# Fitting a minibinder to an acyl carrier protein

A methionine sits at the heart of this site on an acyl carrier protein from Escherichia coli, with other oily side chains nearby and acidic ones around them. A 68-residue minibinder covers the site with its first and third helices.

Target sequence: MVNREIVMDYILSCLQDLVENGVEIKPDSDLVNDLGLESIKVMDLLMMLEYRFDISIPINILLDVKTPAQLMETLLPWLENK

Starting binder: SEDEVEYAKEVGYKFYKSARKRAEKDPEEEEKYGPSIDEKFDDFLDEVEGSDDPEEALIDFAFDLRNP

Modelled complex:
């Protein structure tokens, strides 16, 4: 069973690979404005999550999500219905 | 840029593989939608290669795949 801690830890781990060195990554960091991610990198993050958790994420979620915490909260219903 | 185009192709391929995986689980879906998925990916590759905005090309492709 996938829980909040597992989801958050994976998101932050993926972000370590996508974000420039020296940038602090917090659950409330803005993916674009604070972390400097381009849209392509945000889309890549989505595919990493989809692969890791075997889910299909609606792309329109990207338009509404700004932080790792929001991403986790949005994904949890998809994971809990498995 | 060339680097941005190549990265967009890599991410686009991941979206393509995901759509293919879903279609291939059901032979009727594969018959009906499989060629369309391939055609859309080929069109994306052509579009992104000549694009000044590979990010937009990738976004359009991903939405087209995920909104059947």
């Amino acid at each position: 069973m996938v829980n909040r801690e597992i989801v958050m830890d994976y998101i932050l781990s993926c972000l370590q690979d996508l974000v420039e060195n020296g940038v602090e990554i917090k659950p409330d960091s803005d993916l674009v404005n604070d972390l400097g991610l381009e849209s392509i990198k945000v889309m890549d993050l989505l595919m990493m999550l989809e692969y890791r958790f075997d889910i299909s994420i609606p792309i329109n979620i990207l338009l509404d999500v700004k932080t790792p915490a929001q991403l986790m909260e949005t994904l949890l219903p998809w994971l809990e219905n498995k | 840029s060339e680097d941005e185009v190549e990265y967009a192709k890599e991410v686009g391929y991941k979206f393509y593989k995901s759509a293919r995986k879903r279609a291939e689980k059901d032979p009727e879906e594969e018959e009906k939608y499989g060629p369309s998925i391939d055609e859309k990916f080929d069109d994306f590759l052509d579009e992104v290669e000549g694009s000044d905005d590979p990010e937009e090309a990738l976004i359009d492709f991903a939405f087209d795949l995920r909104n059947p």

All structures and effects here are computed, by comparing predicted interfaces, and none is measured. Each variant is made from the working design, the best so far, and judged against it.

## R66Q

Problem: I'm curious whether R66Q is predicted to hold the target more firmly than the starting binder does.

Solution: Yes, more firmly. The binder's Arg66, on helix 3, forms a salt bridge with target Glu50 and a hydrogen bond to the backbone of target Ile57. Glutamine gives up the bridge but bonds to the backbone of both target Ile57 and Ile59, and rests against Pro58 between them. An amide can both donate and accept hydrogen bonds, which probably suits this exposed loop. R66Q enters the working design.

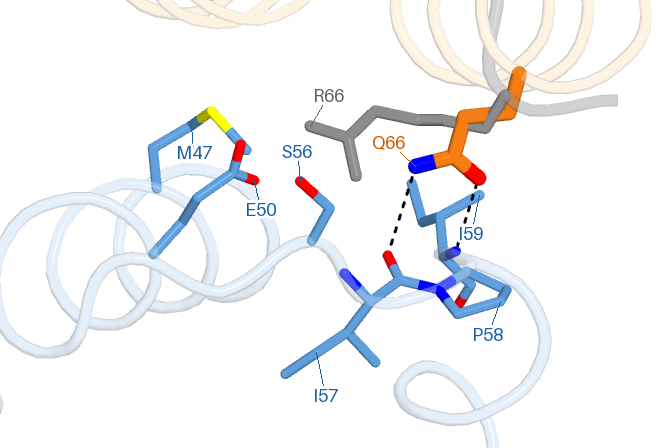
R66Q near target Glu50, Ile57, Pro58 and Ile59, with the old side chain gray, the new one orange and target residues blue. Only one of the repeated predictions is pictured each time, with dashes for its possible hydrogen bonds; the discussion ignores those that don't recur across predictions.

## G50K

Problem: Is G50K expected to weaken or strengthen the association?

Solution: It does neither. Binder position 50, on helix 2, makes no lasting contact with the target as glycine or lysine, so the added charge has no evident partner. The working design stays.

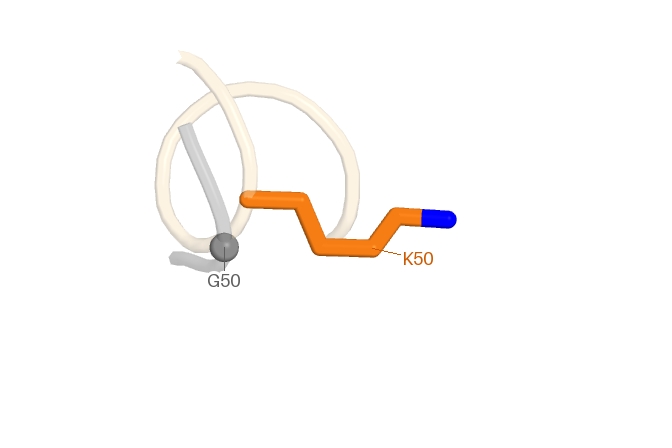
G50K, with no target residue close enough to draw.

## Y7V

Problem: Which predicted label fits Y7V: beneficial, detrimental or neutral?

Solution: Detrimental. The binder's Tyr7, on helix 1, lies across target Ile40, Lys41 and Asp44 and hydrogen-bonds to that aspartate. Valine reaches only Ile40. The ring's breadth and its hydroxyl probably both matter on this partly oily, partly charged surface. Tyrosine is retained.

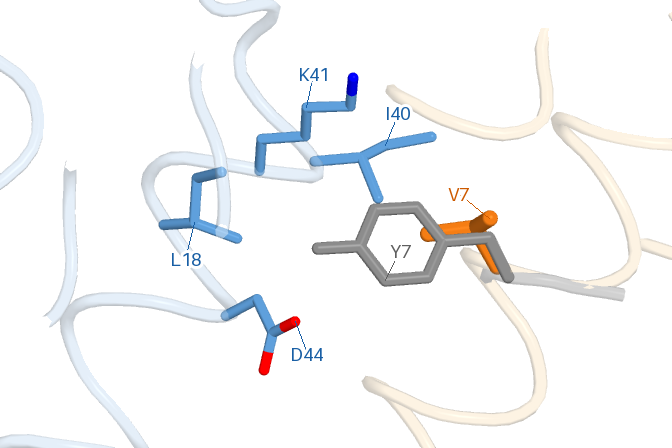
Y7V beside target Leu18, Ile40, Lys41 and Asp44.

## L58Y

Problem: Does L58Y leave the target bound more firmly in the model?

Solution: No, far less firmly. Tyrosine touches target Ile40 and Met43, as the binder's Leu58 does from helix 3. However, binder Glu4 loses target Ile40, and binder Val11 and Phe15 lose target Met43. The bulky ring seems to crowd helix 1 off this patch. Leucine stays.

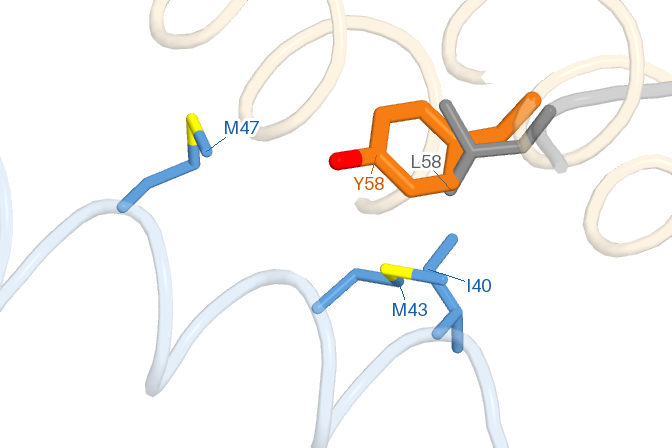
L58Y beside target Ile40, Met43 and Met47.

## R22G+L58K+I59V

Problem: Does R22G+L58K+I59V weaken or strengthen the predicted association?

Solution: It weakens it greatly, and the binder can no longer be placed reliably. In the working design, binder Arg22 hydrogen-bonds to target Ser56, Leu58 meets target Ile40 and Met43, and binder Ile59 also meets that methionine. Glycine may loosen helix 1, lysine brings charge to an oily patch, and valine shortens a contact. The blame cannot be divided, and all are discarded.

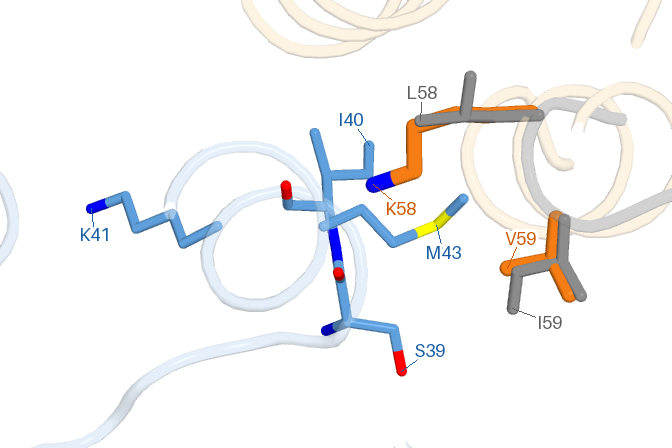
L58K+I59V laid onto the earlier design's pose, near target Ser39, Ile40, Lys41 and Met43.

## K25R

Problem: Is the computed effect of K25R beneficial, detrimental or neutral?

Solution: Neutral. The binder's Lys25, on helix 1, only grazes target Asp54, and arginine finds no consistent partner. Exchanging positive side chains at this edge seems to matter little, so lysine remains.

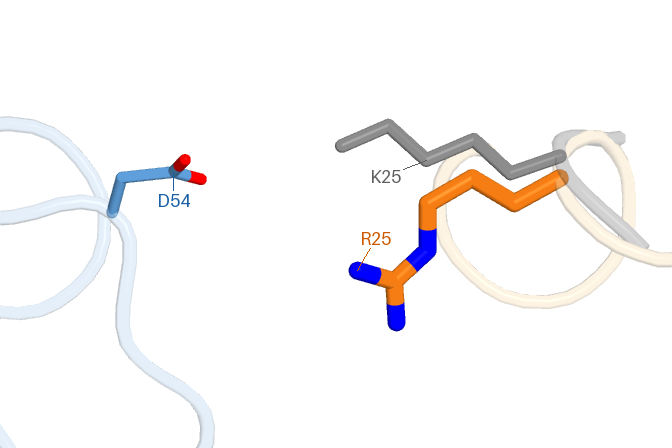
K25R near target Asp54.

## E4Q

Problem: I wonder whether E4Q gives a firmer predicted hold than the working design.

Solution: No, about as firm. The binder's Glu4, early in helix 1, touches target Ile40 and lies near the like charge of target Glu38. Glutamine keeps the contact and removes the charge, which suggests that any repulsion costs little. It is not adopted.

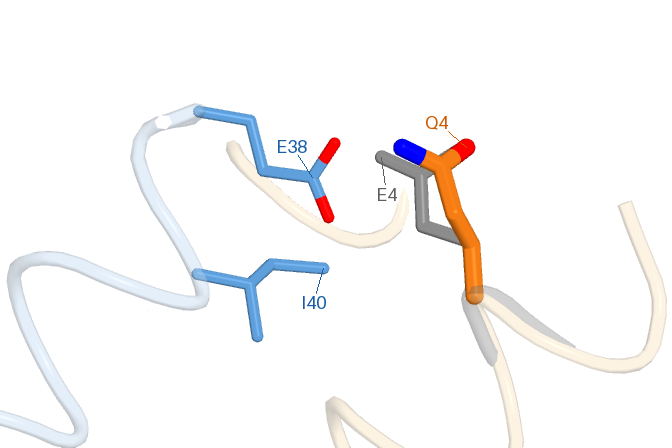
E4Q near target Glu38 and Ile40.

## E55K+L58I+F63T

Problem: Is E55K+L58I+F63T predicted to weaken or strengthen the association?

Solution: It weakens it. All these replacements lie on helix 3. Binder Glu55 hydrogen-bonds to the side chain and backbone of target Ser39, whereas lysine merely touches that serine. Isoleucine preserves leucine's contacts with target Ile40 and Met43. Binder Phe63 covers target Ile59, Asn60 and Leu63, but threonine only brushes the isoleucine. Lost bonds and lost cover are both plausible causes, and the set is dropped.

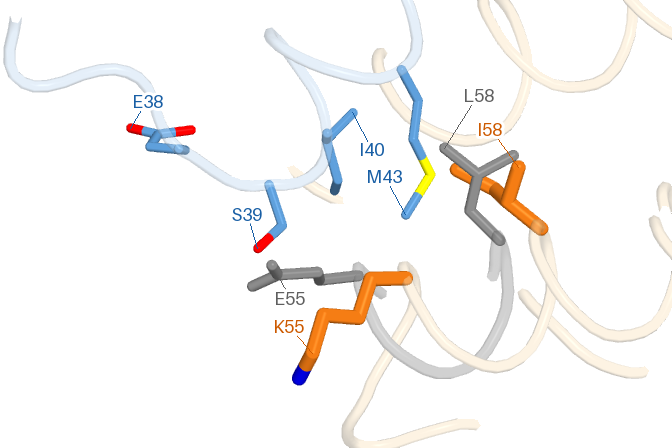
E55K+L58I near target Glu38, Ser39, Ile40 and Met43.

## L58Q

Problem: Choose a predicted label for L58Q: beneficial, detrimental or neutral.

Solution: Neutral. Glutamine keeps leucine's contact with target Ile40 and lets go of Met43, while binder Val11 gains a contact with target Ile40. Set beside the tyrosine result, this suggests that position 58 tolerates some polarity better than extra bulk. The working design keeps leucine.

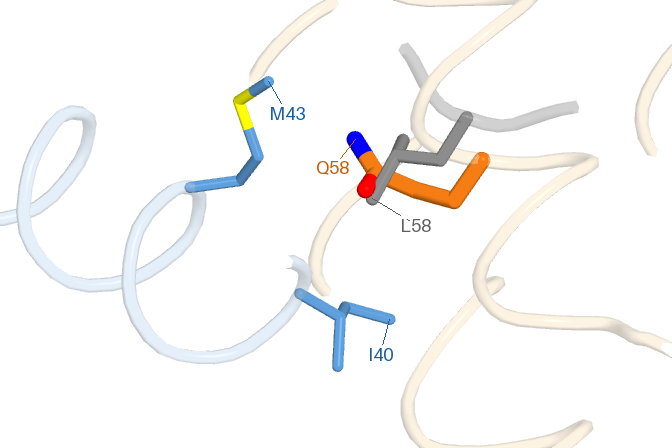
L58Q beside target Ile40 and Met43.

## E4D

Problem: Would E4D be expected to hold the target more firmly?

Solution: No, just about as firmly. The shorter aspartate remains near target Glu38 but loses glutamate's contact with target Ile40, which apparently contributes little. The replacement is set aside.

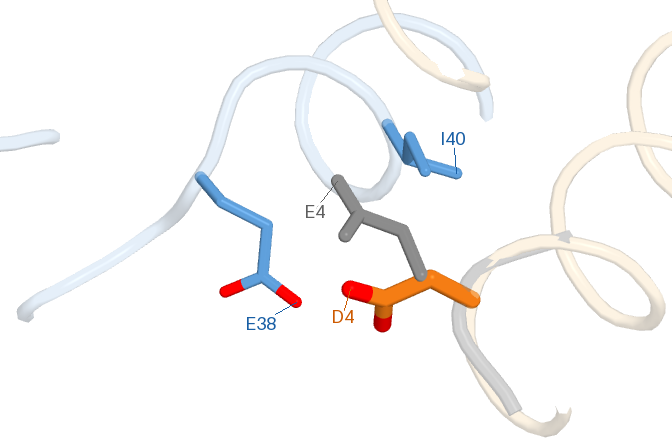
E4D near target Glu38 and Ile40.

## E4A

Problem: Does E4A weaken or strengthen the modelled association?

Solution: It does neither. Alanine removes the charge near target Glu38 and scarcely reaches target Ile40. Together with glutamine and aspartate, it implies that the binder depends little on Glu4. The working design is unchanged.

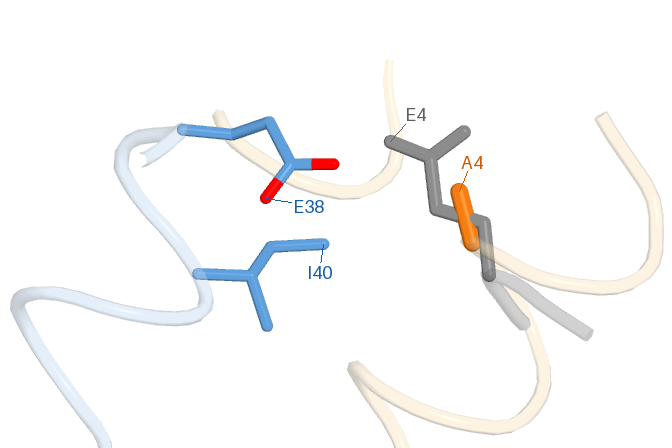
E4A near target Glu38 and Ile40.

## E4F+S18N+K21R

Problem: Is E4F+S18N+K21R predicted to be beneficial, detrimental or neutral?

Solution: Beneficial. Along helix 1, Phe4 rests on target Ile40 without glutamate's charge. Asn18 keeps serine's hydrogen bond to target Glu50 and adds one to the backbone of target Met47. Arg21 keeps lysine's salt bridge with target Asp54, leans on target Tyr51, and bonds to the backbone of target Glu50 and Tyr51. The richer bonding may explain the gain, but no replacement can be credited alone. All three join the working design.

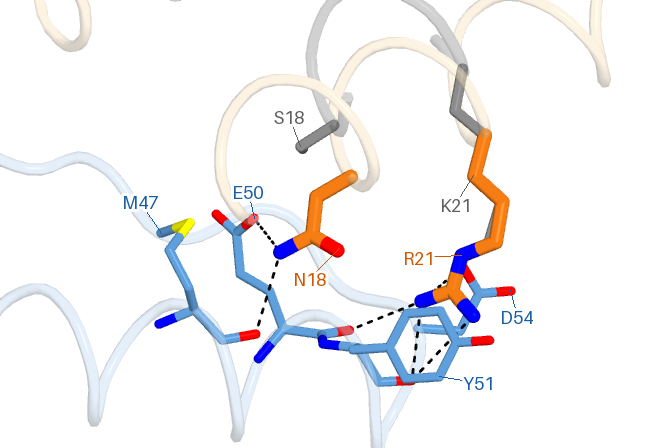
S18N+K21R beside target Met47, Glu50, Tyr51 and Asp54.

## F4L+V11P+K14E

Problem: I'd like to know whether F4L+V11P+K14E tightens the predicted hold on the target.

Solution: No, it loosens it drastically, leaving no trustworthy model of the complex. Before the change, binder Phe4 meets target Ile40, Val11 meets target Met43 and Asp44, and Lys14 pairs with that aspartate while lying against target Met47. Proline could disrupt helix 1, and glutamate would replace attraction with repulsion. Neither suspicion is tested separately, nor is the leucine, and none of the replacements is kept.

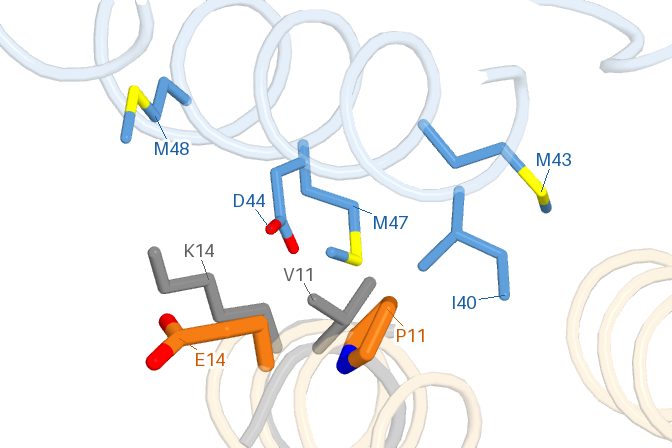
V11P+K14E near target Ile40, Met43, Asp44, Met47 and Met48.

## A8V

Problem: Is A8V computed to weaken or strengthen the association?

Solution: It strengthens it. The binder's Ala8, on helix 1, hardly reaches target Ile40. Valine settles against it, and binder Val11 now touches it too. The extra methyl groups probably fill a small gap around this oily side chain. A8V is carried forward.

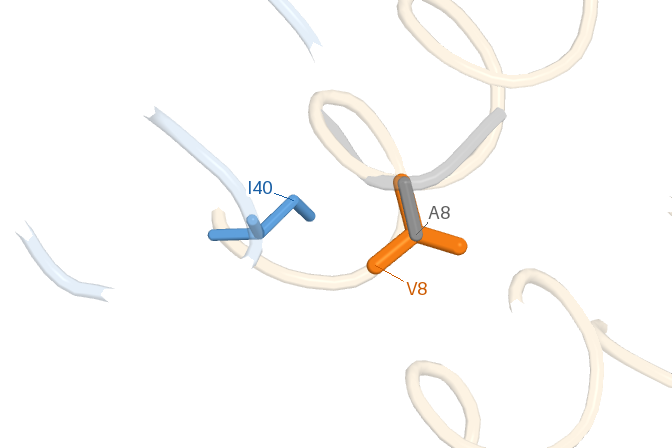
A8V beside target Ile40.

## Q66R

Problem: Which label does the prediction give Q66R: beneficial, detrimental or neutral?

Solution: Detrimental. Arginine restores the salt bridge with target Glu50, but gives up glutamine's bond to the backbone of target Ile59 and its contact with target Pro58. Binder Asn18 also loses its bond to target Glu50. As in the first variant, fitting the loop appears to be worth more than this charge pair. Glutamine stays.

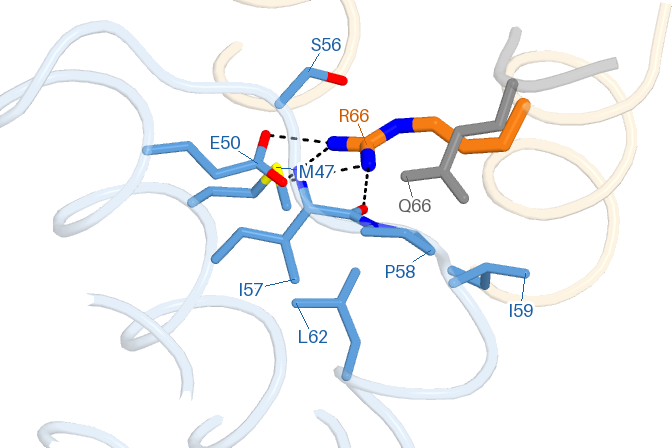
Q66R near target Met47, Glu50, Ser56, Ile57, Pro58, Ile59 and Leu62.

## E10S+K25R+E39K

Problem: Is the target held more firmly in the model with E10S+K25R+E39K?

Solution: No, about equally. Binder positions 10, on helix 1, and 39, on helix 2, have no persistent target partner before or after. Binder Lys25 by now forms a salt bridge with target Asp54, and arginine simply preserves it. The added net positive charge brings no evident gain, and the set is left out.

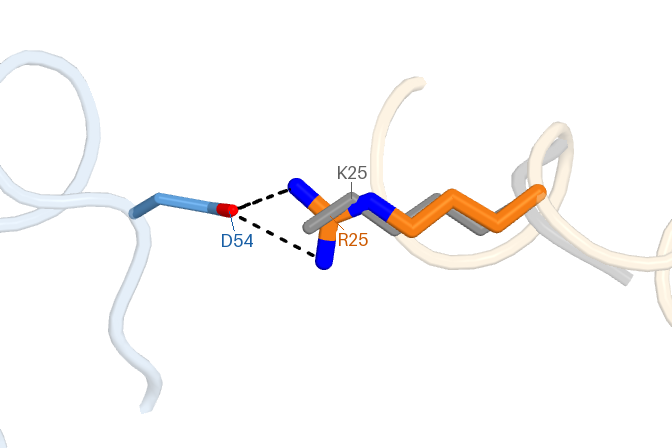
K25R beside target Asp54.

## R21F

Problem: Does R21F weaken or strengthen the expected association?

Solution: It weakens it. The binder's Arg21 pairs with target Asp54, lies against target Tyr51 and bonds to that tyrosine's backbone. Phenylalanine only skims the aspartate, and binder Lys17 also loses touch with target Tyr51. A ring with neither charge nor hydrogen-bond donors seems ill suited to this polar edge. Arginine is kept.

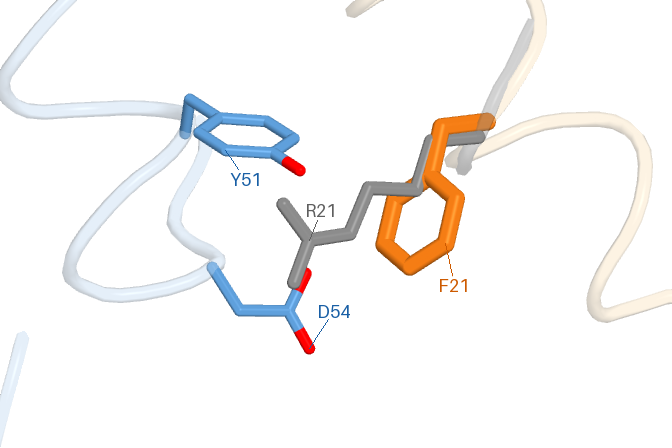
R21F near target Tyr51 and Asp54.

## What this target wants from a binder

The best design overall carries E4F+A8V+S18N+K21R+R66Q. It is predicted to bind far better than the starting binder, and its interface is modelled with confidence.

Final binder: SEDFVEYVKEVGYKFYKNARRRAEKDPEEEEKYGPSIDEKFDDFLDEVEGSDDPEEALIDFAFDLQNP

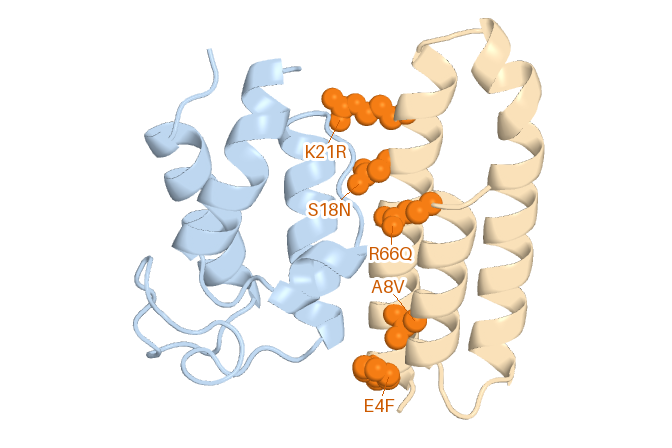
The whole final complex, with the target pale blue, the binder pale orange and side chains that differ from the start as orange spheres.

The predictions favor close hydrophobic cover over target Ile40, Met43, Met47 and Ile59. Binder Val8, Val11, Phe15, Leu58, Ile59, Ala62 and Phe63 supply it. Among these, single replacements support valine over alanine at position 8 and a moderately sized side chain at 58.

Around that core, the predictions favor polar groups with specific partners: binder Tyr7 for target Asp44, Arg21 for target Tyr51 and Asp54, and Gln66 for the backbone of target Ile57 and Ile59. Binder Lys14 and Asn18 also bond to the target, though their contributions are not isolated. Position 4 accepts varied side chains, and the changes tried at 10, 25, 39 and 50 make little difference.

The models argue against valine at binder position 7, tyrosine at 58, phenylalanine at 21 and arginine at 66. With less certainty, since the evidence comes from combined replacements, they also discourage proline or glycine within helix 1, an acid facing target Asp44, lysine at 55 or 58, and a small side chain at 63.